Engineer: The target is bacterial dihydrofolate reductase, with this sequence: MIAMVVAMAENGVIGSRSDLPWYLPADLRHFKKLTTGKTVVMGRTTFQSIVARLGRPLPQRRNVVLTRDQSFHYRGVETIHDVSSIAPLADDVYVIGGAQVYAAALELADVLYVTEVHAVIDGDAHFPAIDAARWREVSRVRHAADAKNQYDYDFVVYERRHP

The starting minibinder is: MIYFYGYYFKKFVKENSDFPPEFQKKVEEIPADKDQDEFLEELKNTPGFDKERLEKDFLKFLKSKR

Every structure here is modeled, so each effect on binding is a prediction rather than a measurement.

What does D35->Q do, in a loop of the binder?

Analyst: It gives a poorer predicted binder than the starting design, our baseline. D35 only grazes the target's R29 and K32, and the candidate has no reliable pose from which to read new contacts. Both target residues are positively charged, so the aspartate may supply an attraction that neutral glutamine lacks.

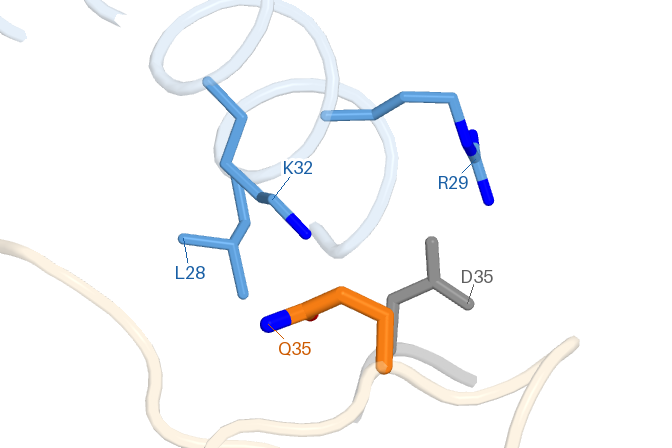
D35->Q is shown with the old side chain in gray, the new one in orange, and target residues L28, R29 and K32 in blue. These views use one predicted model apiece and draw its polar contacts as dashes; the text goes by what most predictions agree on, which may be fewer bonds.

Engineer: What about F4->R, in the loop at the binder's N-terminus?

Analyst: Predicted affinity is lower. F4 nestles among the target's L28, I50, R53, L54 and L58, a largely hydrophobic pocket. Where arginine would sit is uncertain, but burying a charge among those side chains, next to another arginine, is probably costly.

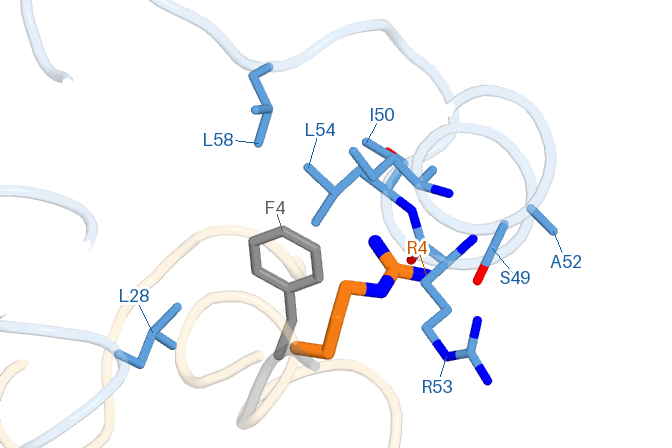
F4->R is laid onto the earlier design's pose, with target residues including L28, I50, R53, L54 and L58.

Engineer: And Y8->R, in the binder's first helix?

Analyst: That scores below the baseline. Y8 hydrogen-bonds to target D19 and rests against target L20. Arginine could in principle pair with the aspartate, but no dependable pose emerges to support that. I infer that a positive charge is a poor substitute for a ring carrying a hydroxyl.

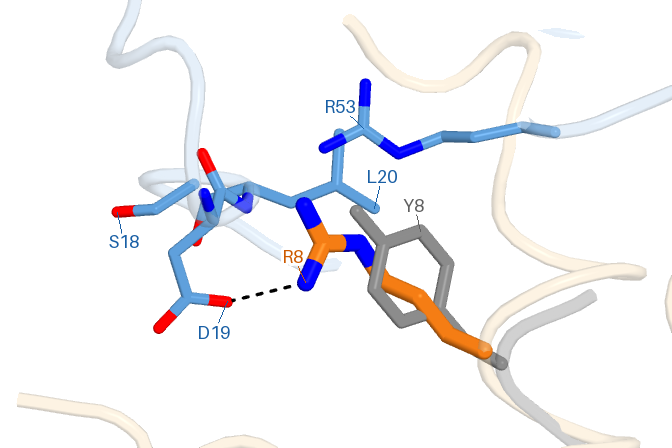
Y8->R is shown with target residues S18, D19, L20 and R53.

Engineer: How does L62->K fare in the fourth helix?

Analyst: It is predicted to destabilize the complex. L62 lies against the ring of target Y23. The candidate cannot be placed with confidence, though the likely problem is that lysine brings a charge to a contact that suits a nonpolar side chain.

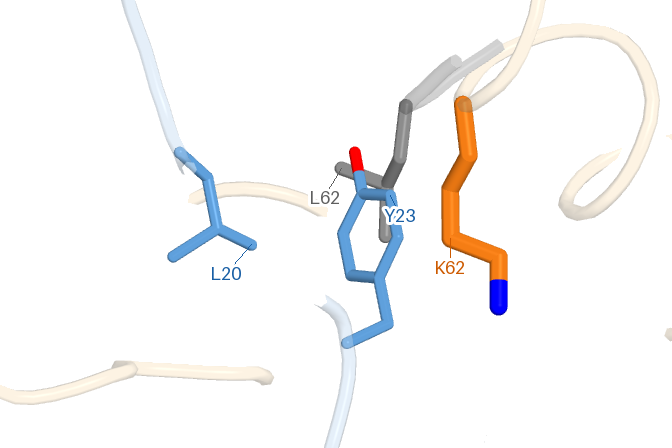
L62->K appears beside target residues L20 and Y23.

Engineer: What happens with A32->Y, in a binder loop?

Analyst: It is expected to hurt. A32 just brushes the target's R53 and L54. There may be too little room for a tyrosine ring, but without a trustworthy pose for the candidate, crowding remains a guess.

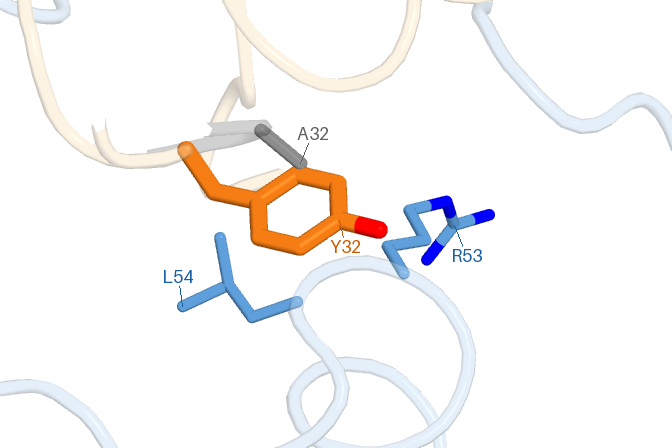
A32->Y is shown with target residues R53 and L54.

Engineer: Back at binder position 62, what does L62->F do?

Analyst: Predicted affinity is about the same, so leucine stays. Phenylalanine keeps the contact with target Y23 and also reaches L20 and W22, while binder E55 gains a salt bridge to target K148. The added contacts bring no clear benefit. Taken with the lysine result, this suggests that hydrophobic character matters more here than exact size.

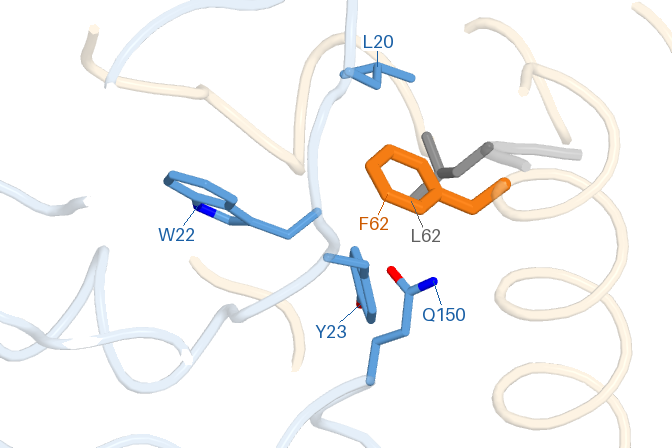
L62->F is drawn with target residues L20, W22, Y23 and Q150.

Engineer: And Y7->I, in the first helix?

Analyst: It scores level with the baseline and is not kept. Isoleucine leans on target R53 as tyrosine does, so that contact seems not to need a ring. Nearby, binder Y3 gains a hydrogen bond to the backbone of target I14 but loses touch with L20. Binder Y8 trades its bond to target D19 for one to the L20 backbone, and binder D37 gains packing against target K148. These changes may roughly cancel.

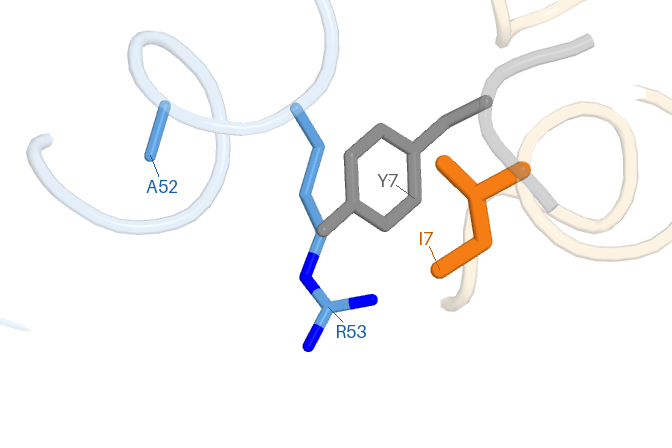
Y7->I appears with target residues A52 and R53.

Engineer: How does the binder respond to D35->N?

Analyst: It becomes a poorer predicted binder, with no well-defined pose. Asparagine is nearly the same size as aspartate but uncharged. Since glutamine also loses ground, the negative charge near the target's R29 and K32 probably matters, however slight the direct contact.

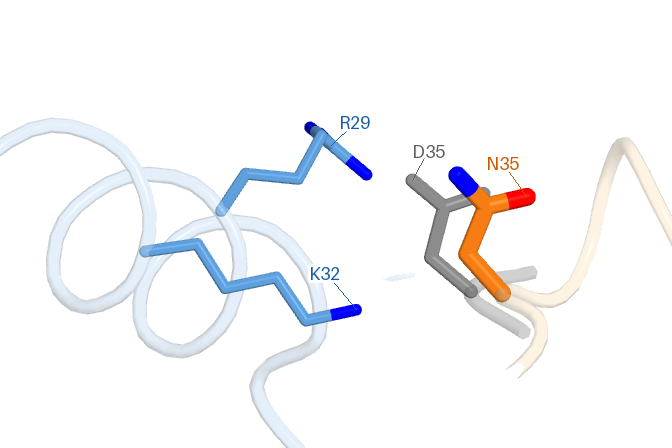
D35->N is shown beside target residues R29 and K32.

Engineer: What about Y8->K?

Analyst: The candidate scores below the baseline. Its placement is too uncertain to say whether lysine reaches target D19 or covers L20 as tyrosine does. As with arginine, a nearby acid on the target is apparently not enough to make a flexible, positive side chain useful.

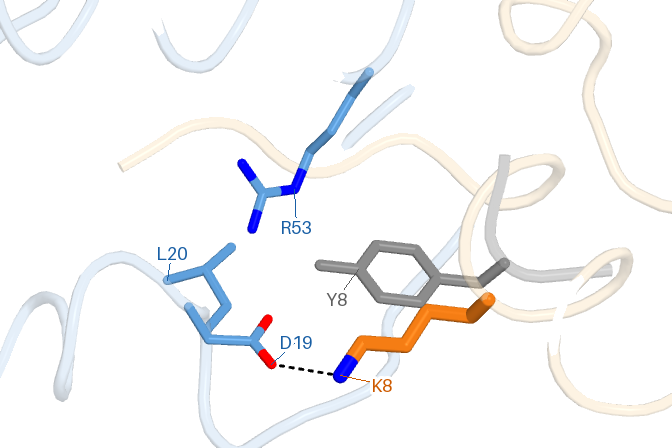
Y8->K is drawn with target residues D19, L20 and R53.

Engineer: What comes of the loop mutation D33->Q?

Analyst: Predicted affinity is lower. Binder D33 forms a salt bridge with target R56, and its backbone hydrogen-bonds to target K32. Glutamine has no charge to sustain a salt bridge, which may explain the loss, although the candidate's contacts are unresolved.

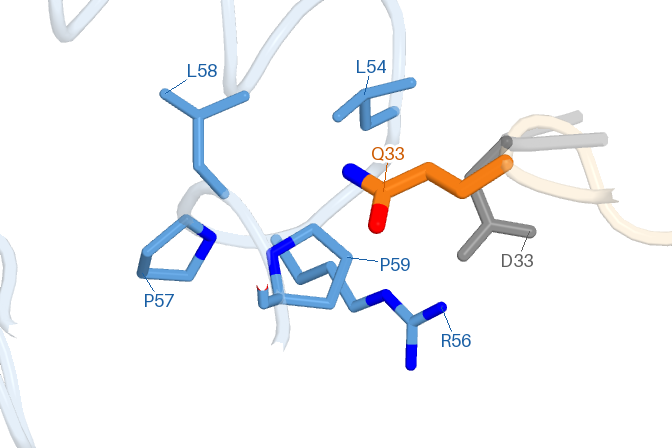
D33->Q is laid onto the earlier design's pose, with target residues L54, R56, P57, L58 and P59.

Engineer: And N45->D, in another binder loop?

Analyst: This is a better predicted binder, and it becomes the baseline. Neither asparagine nor aspartate makes a lasting contact with the target, so the contacts at this position do not explain the gain.

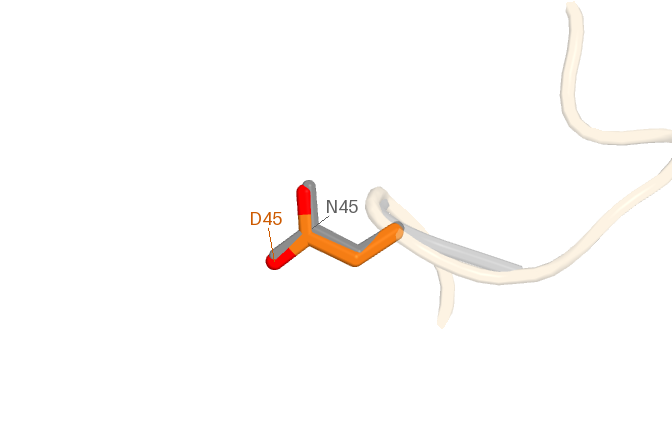
N45->D is shown with the old binder laid onto the new pose and no target residue near enough to draw.

Engineer: What does R66->Q do at the binder's C-terminus?

Analyst: It is predicted to stabilize the complex, and it joins N45->D in the baseline. Before the mutation, R66 simply rests against target Q150. Glutamine hydrogen-bonds to Q150, touches target L20, and bonds through its backbone to target S18. Binder K65 also gains a backbone-to-backbone hydrogen bond with L20, though binder Y8 loses one to the backbone of target D19. A shorter, neutral side chain may let the tail settle closer to this target loop.

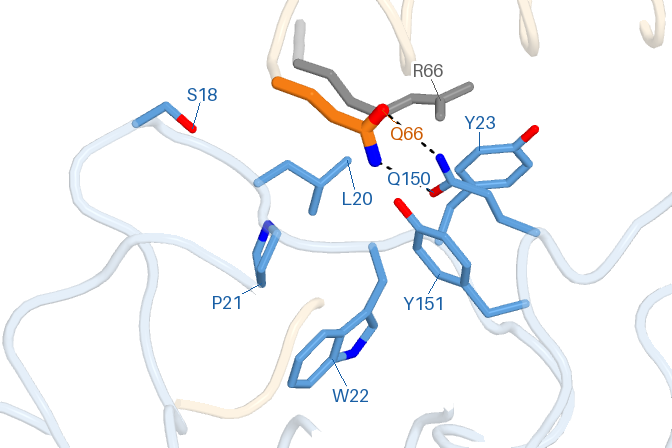
R66->Q appears with target residues including S18, L20, Y23, Q150 and Y151.

Engineer: How does F4->M compare with that baseline?

Analyst: It scores far below. Methionine keeps the target's R53 and L54 but loses L28, I50 and L58, and binder L59 comes away from target Y23. Being hydrophobic is apparently not sufficient, as a thin, flexible chain seems unable to fill the pocket the way a broad ring does.

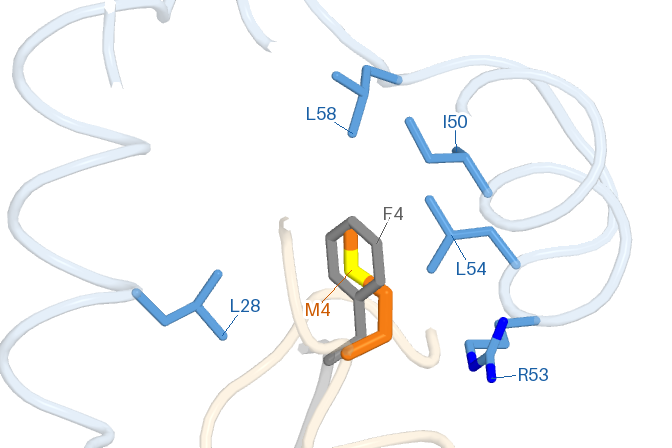
F4->M is shown with target residues L28, I50, R53, L54 and L58.

Engineer: And F4->V?

Analyst: Predicted affinity is much lower. Valine also reaches only the target's R53 and L54, and the binder shifts position. Binder Y5 loses hydrogen bonds to the backbones of target W22 and L24, and binder Y3 leaves target P21. New contacts from binder Y8 to the target's D19 backbone and from binder F58 to target Y23 do not compensate. All three replacements point to F4 as an anchor.

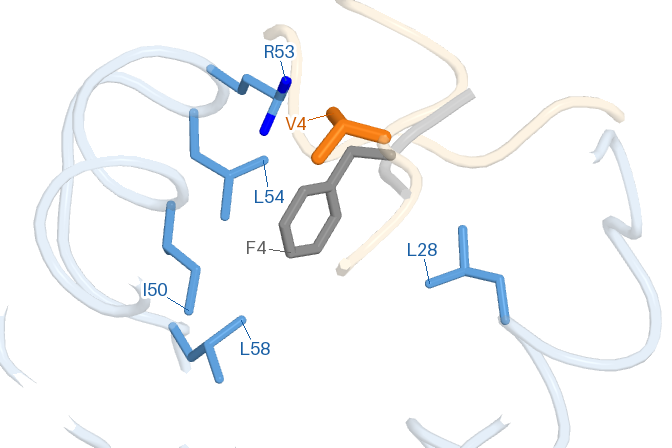
F4->V is drawn with target residues L28, I50, R53, L54 and L58.

Engineer: What about L54->I, in the binder's own fourth helix?

Analyst: It is expected to make little difference, and the baseline stands. Neither side chain holds a contact with the target, and the two are chemically similar. Binder Y8 picks up a hydrogen bond to the backbone of target D19, with no evident benefit.

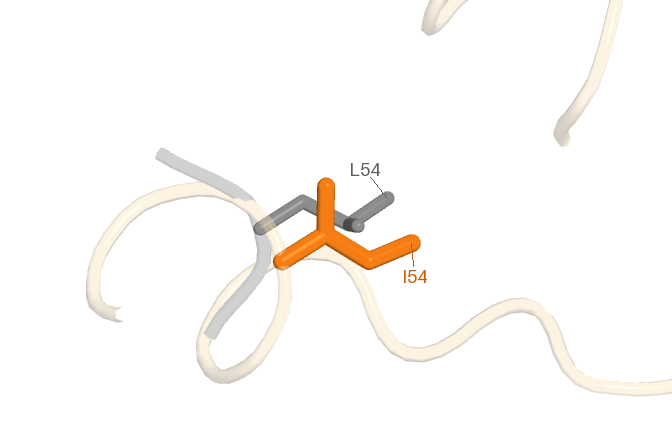
Binder mutation L54->I is shown with no target residue close enough to draw.

Engineer: How does Y8->H turn out?

Analyst: It is expected to hurt. Histidine still touches target L20 but gives up both the hydrogen bond and the packing with D19. Binder K65 and Q66 also lose their backbone bonds to target L20 and S18. Binder Y5, D37 and F58 gain contacts with target L20, R29 and Y23, respectively, without making up the difference. Alongside arginine and lysine, this suggests that the site favors tyrosine's combination of a ring and a far-reaching hydroxyl.

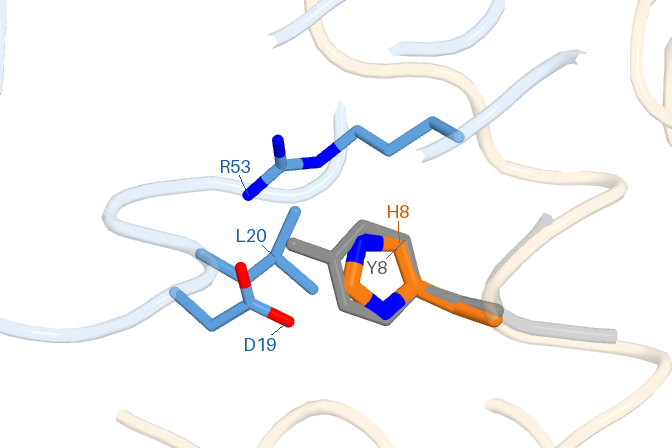
Y8->H appears with target residues D19, L20 and R53.

Engineer: What does Y3->I do in the N-terminal loop?

Analyst: It scores above the baseline and is carried forward. Tyrosine hydrogen-bonds to the backbone of target I14 and lies against L20 and P21. Isoleucine gives up that bond, keeps both packing partners and adds target W22. Elsewhere, binder Y8 switches its hydrogen bond to the backbone of target D19 and binder Q66 reaches target Y23, while binder Y5 and K65 lose bonds to the target backbone at W22 and L20. A compact hydrophobic fit may be worth more here than the lost hydrogen bonds.

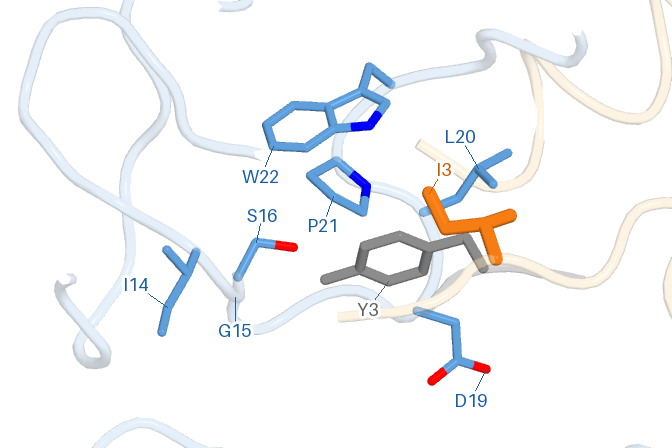
Y3->I is shown with target residues including I14, L20, P21 and W22.

Engineer: And L59->F, in the fourth helix?

Analyst: That is predicted to destabilize the complex, so leucine remains. Both side chains sit against target Y23, and the contacts offer no clear explanation. The ring finds no new partner and may just be harder to accommodate.

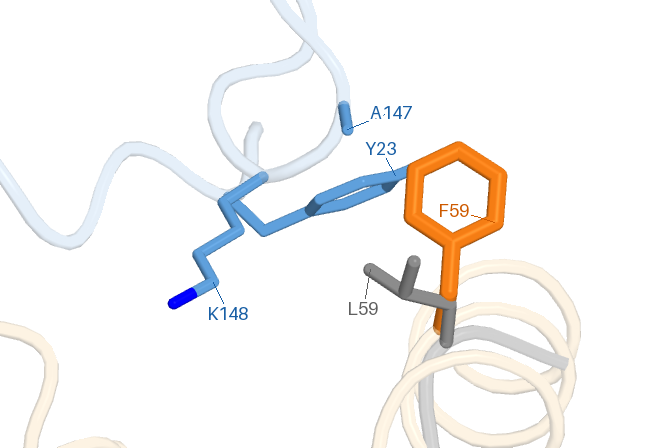
L59->F is drawn with target residues Y23, A147 and K148.

Engineer: What happens with Q66->T?

Analyst: Predicted affinity is essentially unchanged, and glutamine stays. Threonine keeps target Y23 and adds W22, but loses L20 and the hydrogen bond to Q150. Binder K11 gains a salt bridge with target D19, binder Y8 moves its bond from that residue's backbone to its side chain, and binder K65 regains its backbone bond with target L20 as binder L62 loses contact there. The tail seems to have more than one workable arrangement with a neutral polar residue.

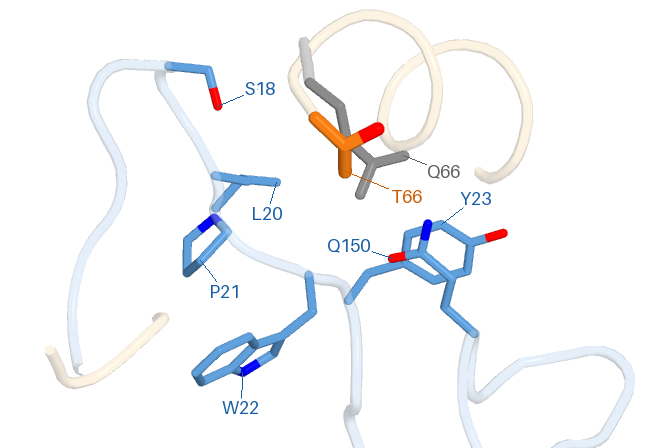
Q66->T appears with target residues including L20, W22, Y23 and Q150.

Engineer: Which design comes out best overall?

Analyst: The one carrying Y3->I/N45->D/R66->Q, a far better predicted binder than the start, with a confidently modeled interface. Its sequence is: MIIFYGYYFKKFVKENSDFPPEFQKKVEEIPADKDQDEFLEELKDTPGFDKERLEKDFLKFLKSKQ

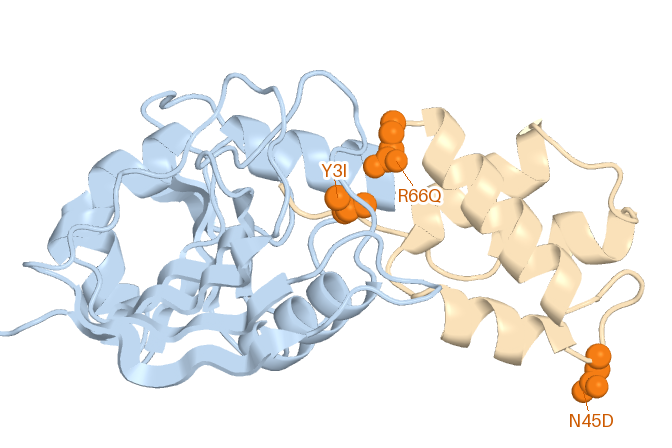
The whole final complex is shown with the target in pale blue, the binder in pale orange, and the side chains of Y3->I/N45->D/R66->Q as orange spheres.

Engineer: So what does this target want from a binder?

Analyst: The predictions favor a hydrophobic N-terminal segment built around phenylalanine at position 4, in the target pocket of L28, I50, R53, L54 and L58. Isoleucine is preferred to tyrosine at position 3, against target L20, P21 and W22. Binder M1, I2 and Y5 add contacts, though no mutation tests them. Position 8 favors tyrosine, bridging target D19 and L20, while position 7 accepts tyrosine or isoleucine.

Around target Y23, the predictions favor leucine at binder position 59, leucine or phenylalanine at 62, and glutamine or threonine at 66. They also favor aspartate at 33 and 35, near the target's basic residues, and at 45 for reasons that remain unclear. In the final model, binder E38 pairs with target K32, and binder D37 and E55 with target K148.

The changes to avoid on the binder are, above all, methionine or valine at 4, followed by positive charge at 4, 8 or 62, histidine at 8, neutral amides at 33 or 35, and bulky rings at 32 or 59.